Changing a nanobody against a Clostridium beijerinckii phage protein

The target is a phage protein from Clostridium beijerinckii: MGTKMTIFFRKSTGDLADIIQGEQTMDMYGELKTDYELIYSFVVVDFDEYVMKNSRLFCIVDGKVKLKDVDELKKYM

The starting nanobody, numbered sequentially along its chain: EVQLLESGGGLVQAGDSLRLSCAASGRTPSILASGWFRQAPGKEREFVAAIFWYSGTTYYADSVKGRFTISRDNAKNTVYLQMNSLKPEDTAIYYCAAREPLSIAAVYEAEAYDYWGQGTQVTVSS

Here is the predicted structure of the unmutated complex.
Amino acid sequence: MGTKMTIFFRKSTGDLADIIQGEQTMDMYGELKTDYELIYSFVVVDFDEYVMKNSRLFCIVDGKVKLKDVDELKKYM
Amino acid sequence: EVQLLESGGGLVQAGDSLRLSCAASGRTPSILASGWFRQAPGKEREFVAAIFWYSGTTYYADSVKGRFTISRDNAKNTVYLQMNSLKPEDTAIYYCAAREPLSIAAVYEAEAYDYWGQGTQVTVSS
């Protein structure tokens, strides 16, 4: 297991799409890359097991991992 | 739909090698990663190895690092697990698994995988 993880997210909302341990790029999606680049992006961050296991609670804002706001979190209670 | 078929299992002696194969068929372009899991009698299923089809990035459980190698032949839609220096503790049913993109789960978690083979038995005698 590496010390990094890659978080793929929807650009328009920050919603998480894939979380992969290690460093990845959009090349991971192979022939889907061209279509996916229109919608998704990624950030590489330090590995955080809590974020990986609780990903539904998090989103990406300005390239950073953030907790979803209170109203969004209520959907998961 | 994706179908996975494992082969190459068998009975061997400690120290021997085996090569497992996992042939994928159906809608294989949707596969992001493939992995191997194993389950010994009376134990929980455990992660063995995974490979991402396009990046080639590989992951191994600590118990098999240095002894097992996962690889993929893109032309044949087949994933291999080369198992060297086999030990009696490696005895298990080995399952091939594959996952689609846009799923939030760790590569070592069985829940990350959408398709599973029926398994192939590997038995290592002392």
């Amino acid at each position: 297991m590496g010390t990094k993880m890659t978080i793929f997210f929807r650009k328009s909302t920050g919603d998480l799409a894939d979380i992969i341990q290690g460093e990845q790029t959009m090349d991971m999606y192979g022939e889907l890359k061209t279509d996916y680049e229109l919608i998704y992006s990624f950030v590489v961050v330090d590995f955080d097991e809590y974020v990986m296991k609780n990903s539904r609670l998090f989103c990406i804002v300005d390239g950073k991992v953030k907790l979803k706001d209170v109203d969004e979190l209520k959907k998961y209670m | 739909e994706v179908q996975l078929l494992e082969s190459g299992g068998g009975l061997v002696q400690a120290g021997d090698s085996l090569r497992l194969s996992c042939a994928a068929s159906g809608r294989t372009p949707s596969i992001l990663a493939s992995g191997w899991f194993r389950q010994a009698p009376g134990k929980e299923r455990e992660f063995v190895a995974a490979i991402f089809w396009y990046s080639g990035t590989t992951y191994y459980a600590d118990s098999v690092k240095g002894r097992f190698t996962i690889s993929r032949d893109n032309a044949k839609n087949t994933v291999y697990l080369q198992m060297n220096s086999l030990k009696p503790e490696d005895t298990a049913i080995y399952y091939c698994a594959a996952r689609e993109p846009l799923s939030i789960a760790a590569v070592y978690e069985a829940e990350a995988y959408d398709y599973w083979g029926q398994g192939t038995q590997v038995t290592v005698s002392s």

Nothing here was made or tested; all structures and binding effects are computed.

1. The starting design serves as the template, meaning the best design so far. Its CDR2 residue Y54 rests on target M28, Y29 and G30, its S55 grazes target Q24, and its CDR3 residue P101 lies against target Y29, L32 and Y36. Do Y54→D, S55→N and P101→H diminish predicted binding? Yes, and the mutant finds no reliable pose. Polar groups may suit these greasy patches poorly, though no single swap can be blamed.

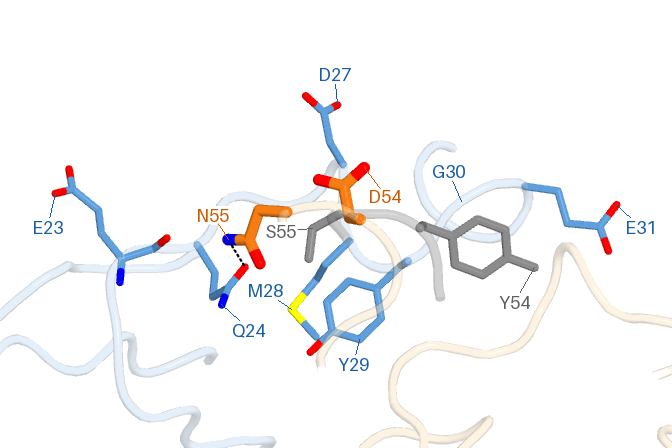
Y54→D and S55→N near target Q24, M28, Y29 and G30, with old side chains gray, new ones orange and target residues blue. The close-ups each come from a single predicted structure, whose polar contacts are dashed; the text goes by what most predictions agree on, which may be fewer bonds.

2. In CDR2, F52 contacts target I20 and M28, and Y54 covers target M28 through G30; CDR3's A105 has no steady partner. Is the binder predicted to bind better with F52→Y, Y54→F and A105→L? Yes, better, and this mutant becomes the template. Y52 keeps I20 but leaves M28, F54 covers the same patch, and L105 holds nothing steadily. These contacts do not explain the gain.

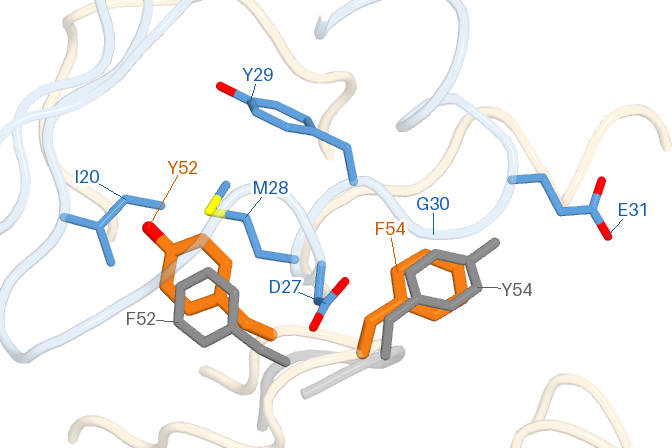
Y54→F and F52→Y beside target I20, M28, Y29 and G30.

3. In CDR3, L102 hydrogen-bonds through its backbone to target D18 and leans on target Y36 and Y40. Binder I104 touches target L16, A17, S55 and R56, with a backbone bond to that serine. Do L102→W and I104→F make a predicted stronger binder, a weaker one, or no change? A weaker one, with no dependable pose. Two bulky rings may crowd the loop away from the target.

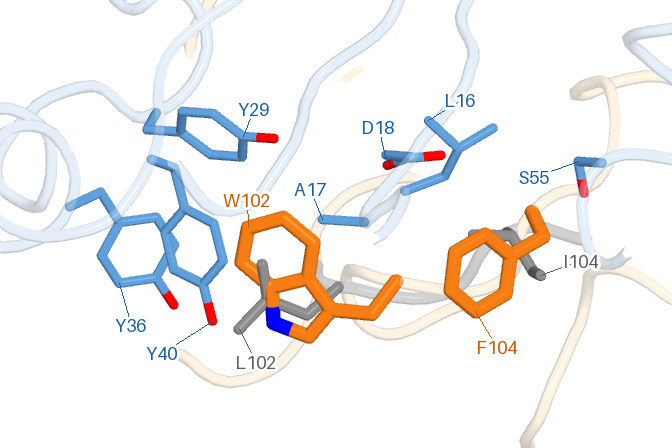
I104→F and L102→W among target L16, A17, Y36, Y40 and S55.

4. Binder Y52 sits on target I20, while the backbone of binder S103 bonds to target A17 and D18. If the template acquires Y52→F and S103→G, which way does predicted binding move? Sharply downward, and the pose becomes uncertain. Since the starting design docks with F52, suspicion falls on glycine loosening the loop, but neither swap is tested alone.

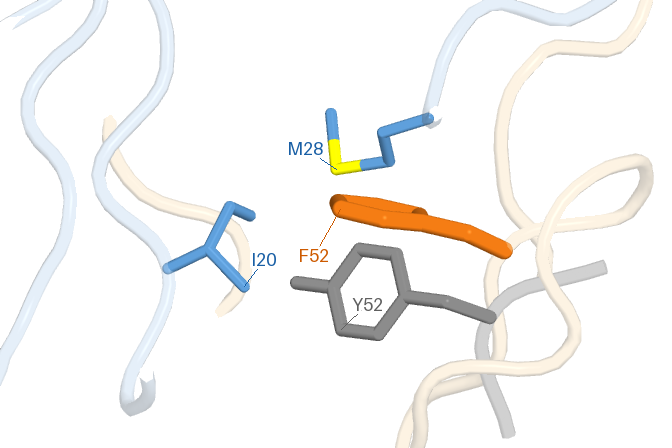
Y52→F next to target I20 and M28.

5. CDR2's T57 hydrogen-bonds to target Q24, and binder L102 lies against target Y36 and Y40. Is modelled binding diminished by T57→Y and L102→M? Yes, diminished. No trustworthy pose emerges to show why; tyrosine may simply be too long to replace threonine's bond.

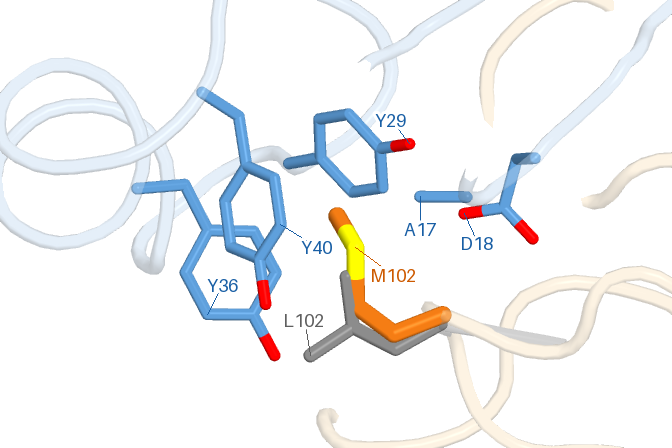
L102→M near target D18, Y36 and Y40.

6. Binder L102 meets those target tyrosines with its side chain and target D18 with its backbone. Should the binder bind better with L102→G alone? No, the prediction is worse. G102 keeps the D18 bond, but the tyrosine contacts vanish, as does binder S103's bond to D18. In this loop, apparently nothing repays the lost packing.

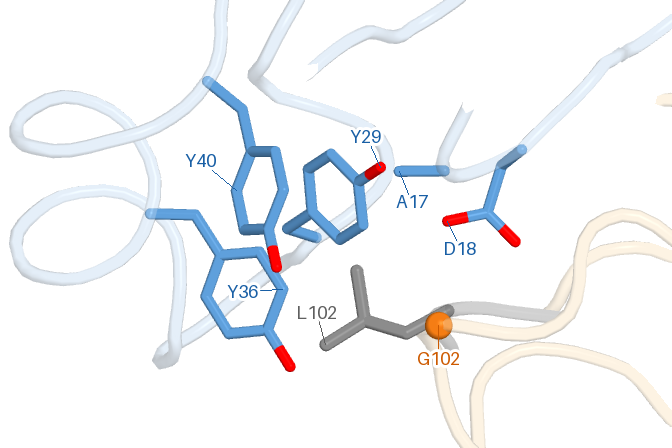
L102→G with target A17, D18, Y36 and Y40.

7. CDR3's A106 has no lasting target contact in the template. Where does A106→P fall in the predictions: stronger, weaker or unchanged? Essentially unchanged, so the template stays. Proline reaches target M52, but that small nonpolar contact seems to add little by itself.

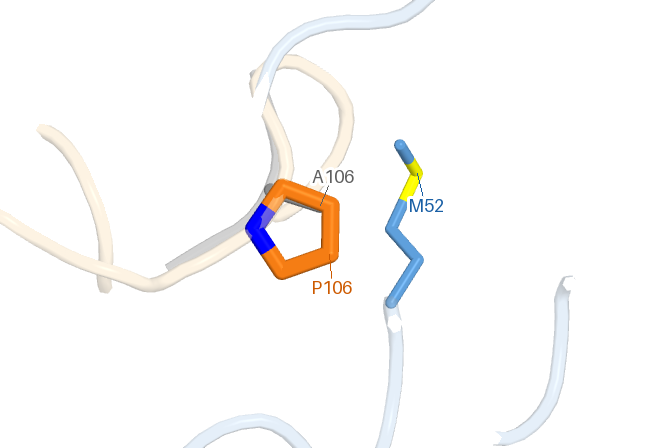
A106→P beside target M52.

8. Binder I104 lies on target L16, A17, S55 and R56, and binder A106 remains without a partner. Suppose the template takes I104→G and A106→P: where does computed binding go? Upward, and both swaps carry forward. G104 keeps the backbone bond to target S55 and pairs with the backbone of target A17, while binder S103 gives up its bonds to A17 and D18. P106 again meets M52. Because proline alone changes little, glycine probably drives the gain, perhaps with proline's help, by letting the loop approach the target's strand.

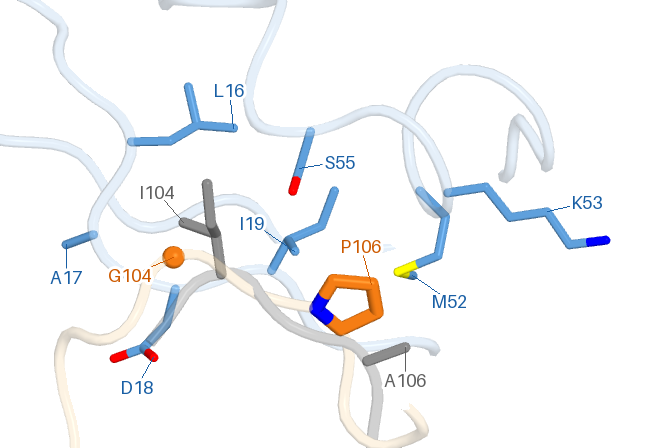
I104→G and A106→P near target L16, A17, M52 and S55.

9. In this new template, binder L102 still touches target Y36 and Y40 and bonds to target D18. Does L102→G diminish predicted binding now? No, it enhances it, and the mutant becomes the template. G102 retains the D18 bond, and both it and binder S103 gain backbone pairing with target A17. With G104 and P106 present, the loop can apparently trade packing for hydrogen bonds. The same swap can have opposite effects depending on its neighbors.

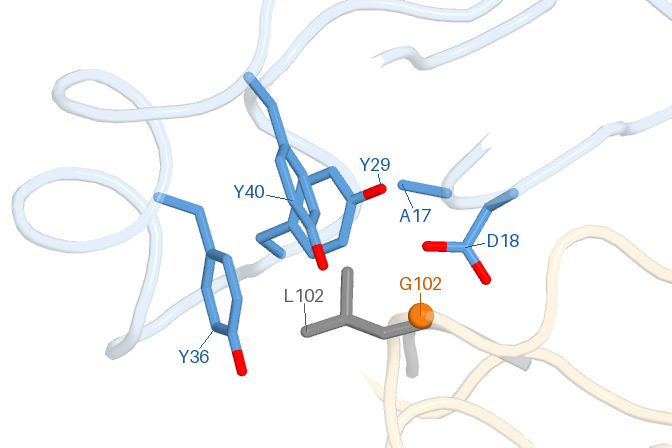
L102→G alongside target A17, D18, Y36 and Y40.

10. The binder's CDR1 residue L32 touches target D18, M28 and Y29, and its G102 bonds to target A17 and D18. Is binding expected to improve with L32→F and G102→I? No, it worsens. F32 adds target I20, and I102 presses on target A17, Y29, Y36 and Y40. Binder S55 and P106 also gain contacts, but position 102 loses its A17 bond and binder T57 releases target Q24. The added packing may not cover the lost hydrogen bonds.

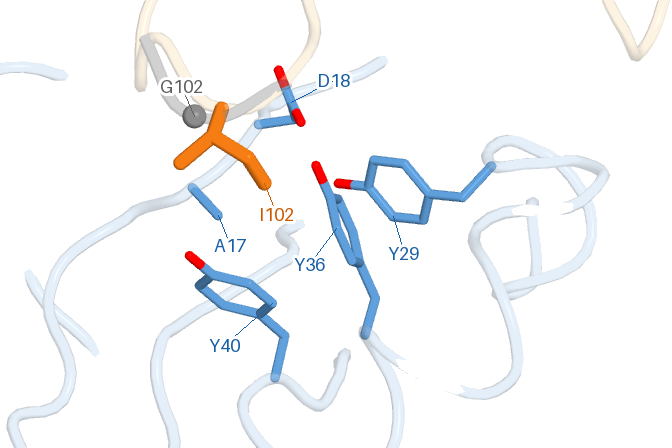
G102→I among target A17, Y29, Y36 and Y40.

11. Binder G102 holds target A17 and D18 purely through its backbone. Is G102→W predicted to be stronger, weaker or no different? Much weaker. Tryptophan lies against target A17, Y36 and Y40, but both backbone bonds disappear, along with the salt bridge from binder E111 to target R56. The large ring probably displaces the loop.

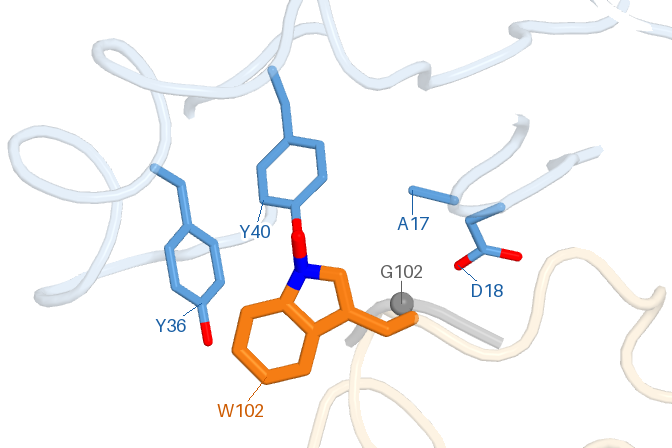
G102→W against target A17, Y36 and Y40.

12. Binder F54 covers target M28 through G30, and binder G104 bonds to target A17 and S55. Which way would F54→T and G104→L send modelled binding? Far downward. T54 touches only M28, bonding to its backbone. L104 contacts target L16 and A17 and keeps the S55 bond, but binder positions 102 through 104 all lose their pairing with A17, and binder L105 leaves target R56. Leucine plausibly props the loop off the strand, though losing the ring at 54 may contribute.

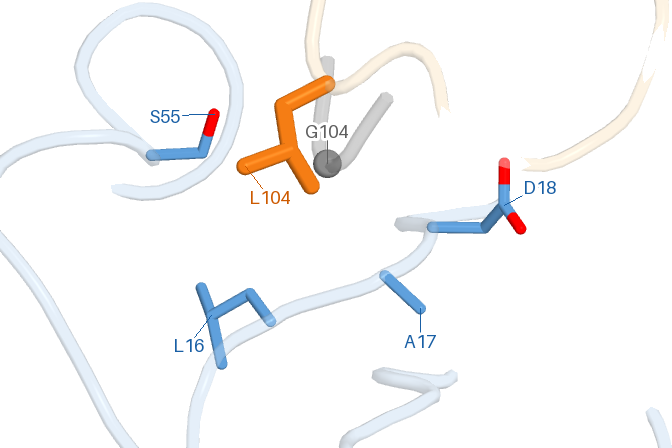
G104→L near target L16, A17 and S55.

13. The binder's CDR1 residue P29 brushes target E31 and L32, while its S103 and G104 pair with target A17. Do P29→G, S103→P and G104→R diminish computed binding? Yes, greatly, leaving no credible pose. Proline lacks a backbone hydrogen to donate and arginine is bulky, so either could spoil the pairing.

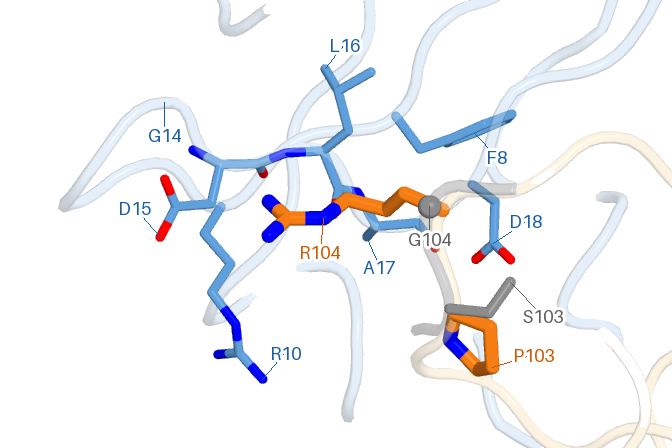
G104→R and S103→P laid onto the template's pose, near target D15, L16, A17 and D18.

14. Binder F54 rests on target M28 through G30, and G102 bonds to target A17 and D18. CDR2's Y59 contacts target I20 and Q21, bonding to the latter's backbone. Do F54→N, Y59→N and G102→M give better predicted binding? No, about the same, and the template stands. N54 touches M28 and bonds to its backbone, while N59 hardly reaches Q21. M102 keeps the D18 bond and exchanges the A17 bond for packing on A17, Y29, Y36 and Y40. Flexible methionine may fit well enough to offset the losses.

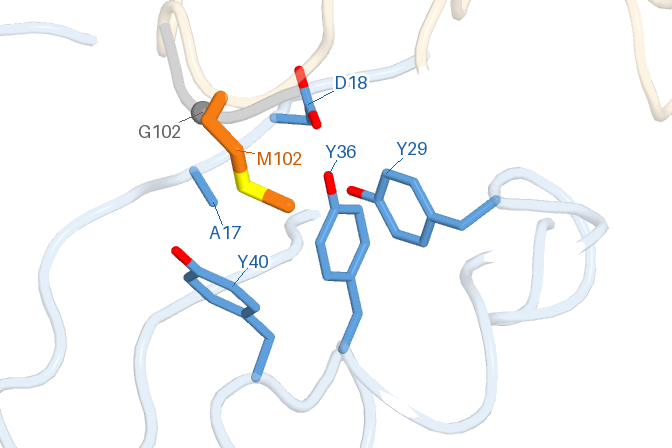
M102, from G102→M, among target A17, Y29, Y36 and Y40.

15. In CDR3, R99 forms a salt bridge with target D18, and E111 forms one with target R56. Are R99→K and E111→D expected to strengthen binding, weaken it or leave it alone? They strengthen it, making this mutant the template. Both bridges survive. Binder F54 shifts from target M28 toward E31 and L32, binder P101 gains that same leucine, and binder T57 loses target Q24. Shorter charged side chains may seat the binder better, but the credit is shared.

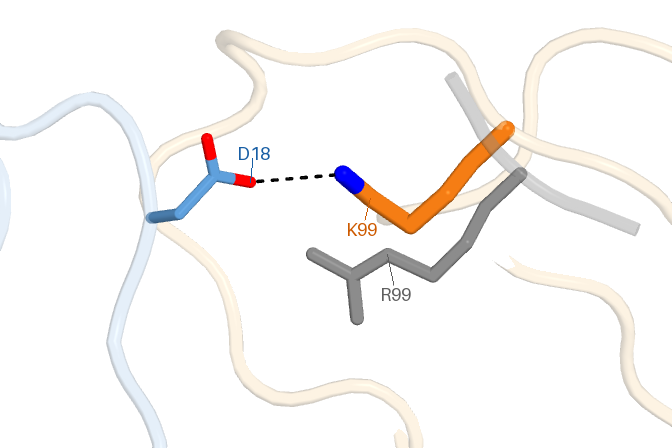
R99→K facing target D18.

16. Binder P29 only skims target L32. If the template takes P29→S, where does predicted binding move? Hardly anywhere, so the swap is not kept. Serine skims the same leucine, suggesting that this peripheral position contributes little.

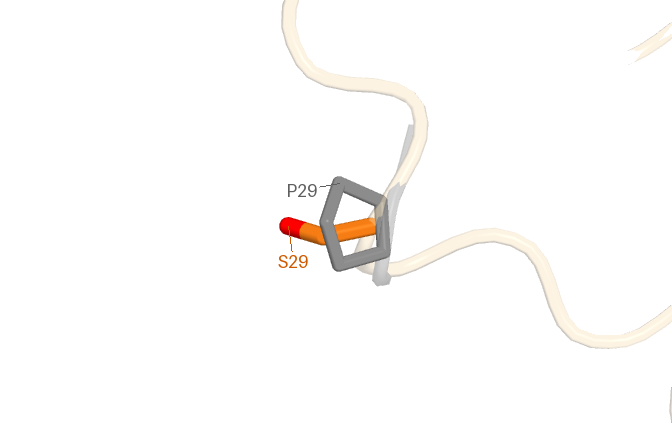
P29→S, with no target residue close enough to draw.

17. Binder L32 touches target M28 and Y29, binder S103 pairs with target A17, and binder L105 lies on target R56. Is modelled binding diminished by L32→P, S103→T and L105→W? Yes, severely. P32 slides onto target Y29 and L32, T103 loses the pairing, and W105 stays on R56. Binder Y52 and Y108 gain bonds to target D18 and M52 respectively, but G102 releases D18, P106 leaves M52, and E109 loses its bridge to R56. CDR3 seems to be unseated, though the responsible swap is unclear.

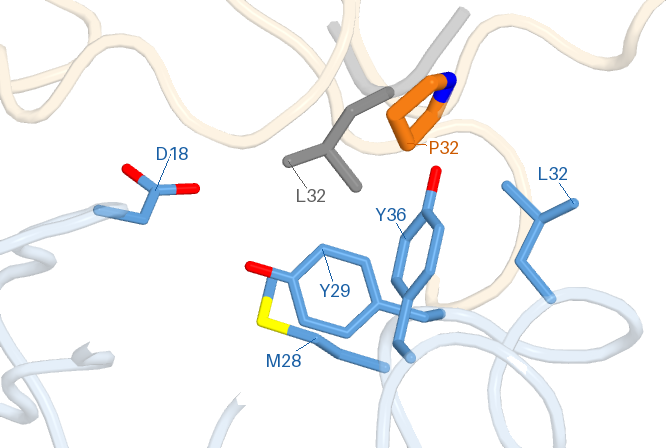
L32→P near target M28, Y29 and L32.

The best design is mutant 15, predicted to bind far better than the start, with a confidently modelled interface. It carries F52→Y, Y54→F, R99→K, L102→G, I104→G, A105→L, A106→P and E111→D.

Its sequence is: EVQLLESGGGLVQAGDSLRLSCAASGRTPSILASGWFRQAPGKEREFVAAIYWFSGTTYYADSVKGRFTISRDNAKNTVYLQMNSLKPEDTAIYYCAAKEPGSGLPVYEADAYDYWGQGTQVTVSS

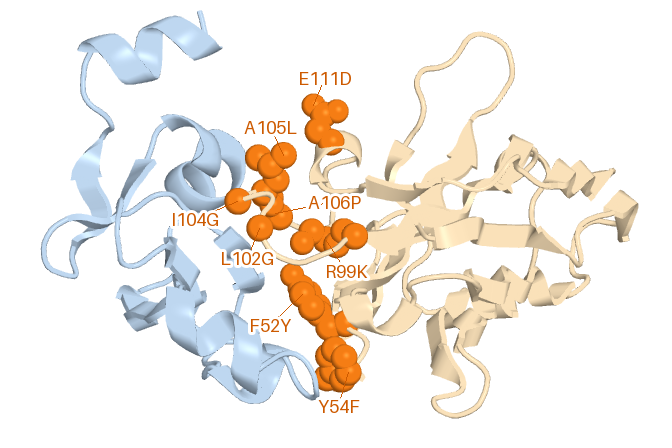
The final complex, with the target pale blue, the binder pale orange and side chains differing from the start as orange spheres.

The predictions favor a CDR3 whose backbone lies close along target A17 and D18. Binder G102, S103 and G104 supply this, with glycine at 102 helping only once G104 and P106 are present. Around that core, they favor complementary charges: binder K99 for target D18, and binder E109 and D111 for target R56.

Nonpolar and aromatic side chains suit the remaining surface. Binder L32, Y52, F54 and Y59 cover target I20 and the stretch from M28 to L32; binder P101 fits against target Y29, L32, Y36 and Y40; and binder P106 and Y108 meet target M52.

The predictions argue against tryptophan at binder position 102, although methionine may be tolerated. Large side chains at 104 and replacements for S103 also look risky, though these appear only alongside other swaps. Above all, they disfavor extra bulk that pulls the loop's backbone away from the target's strand.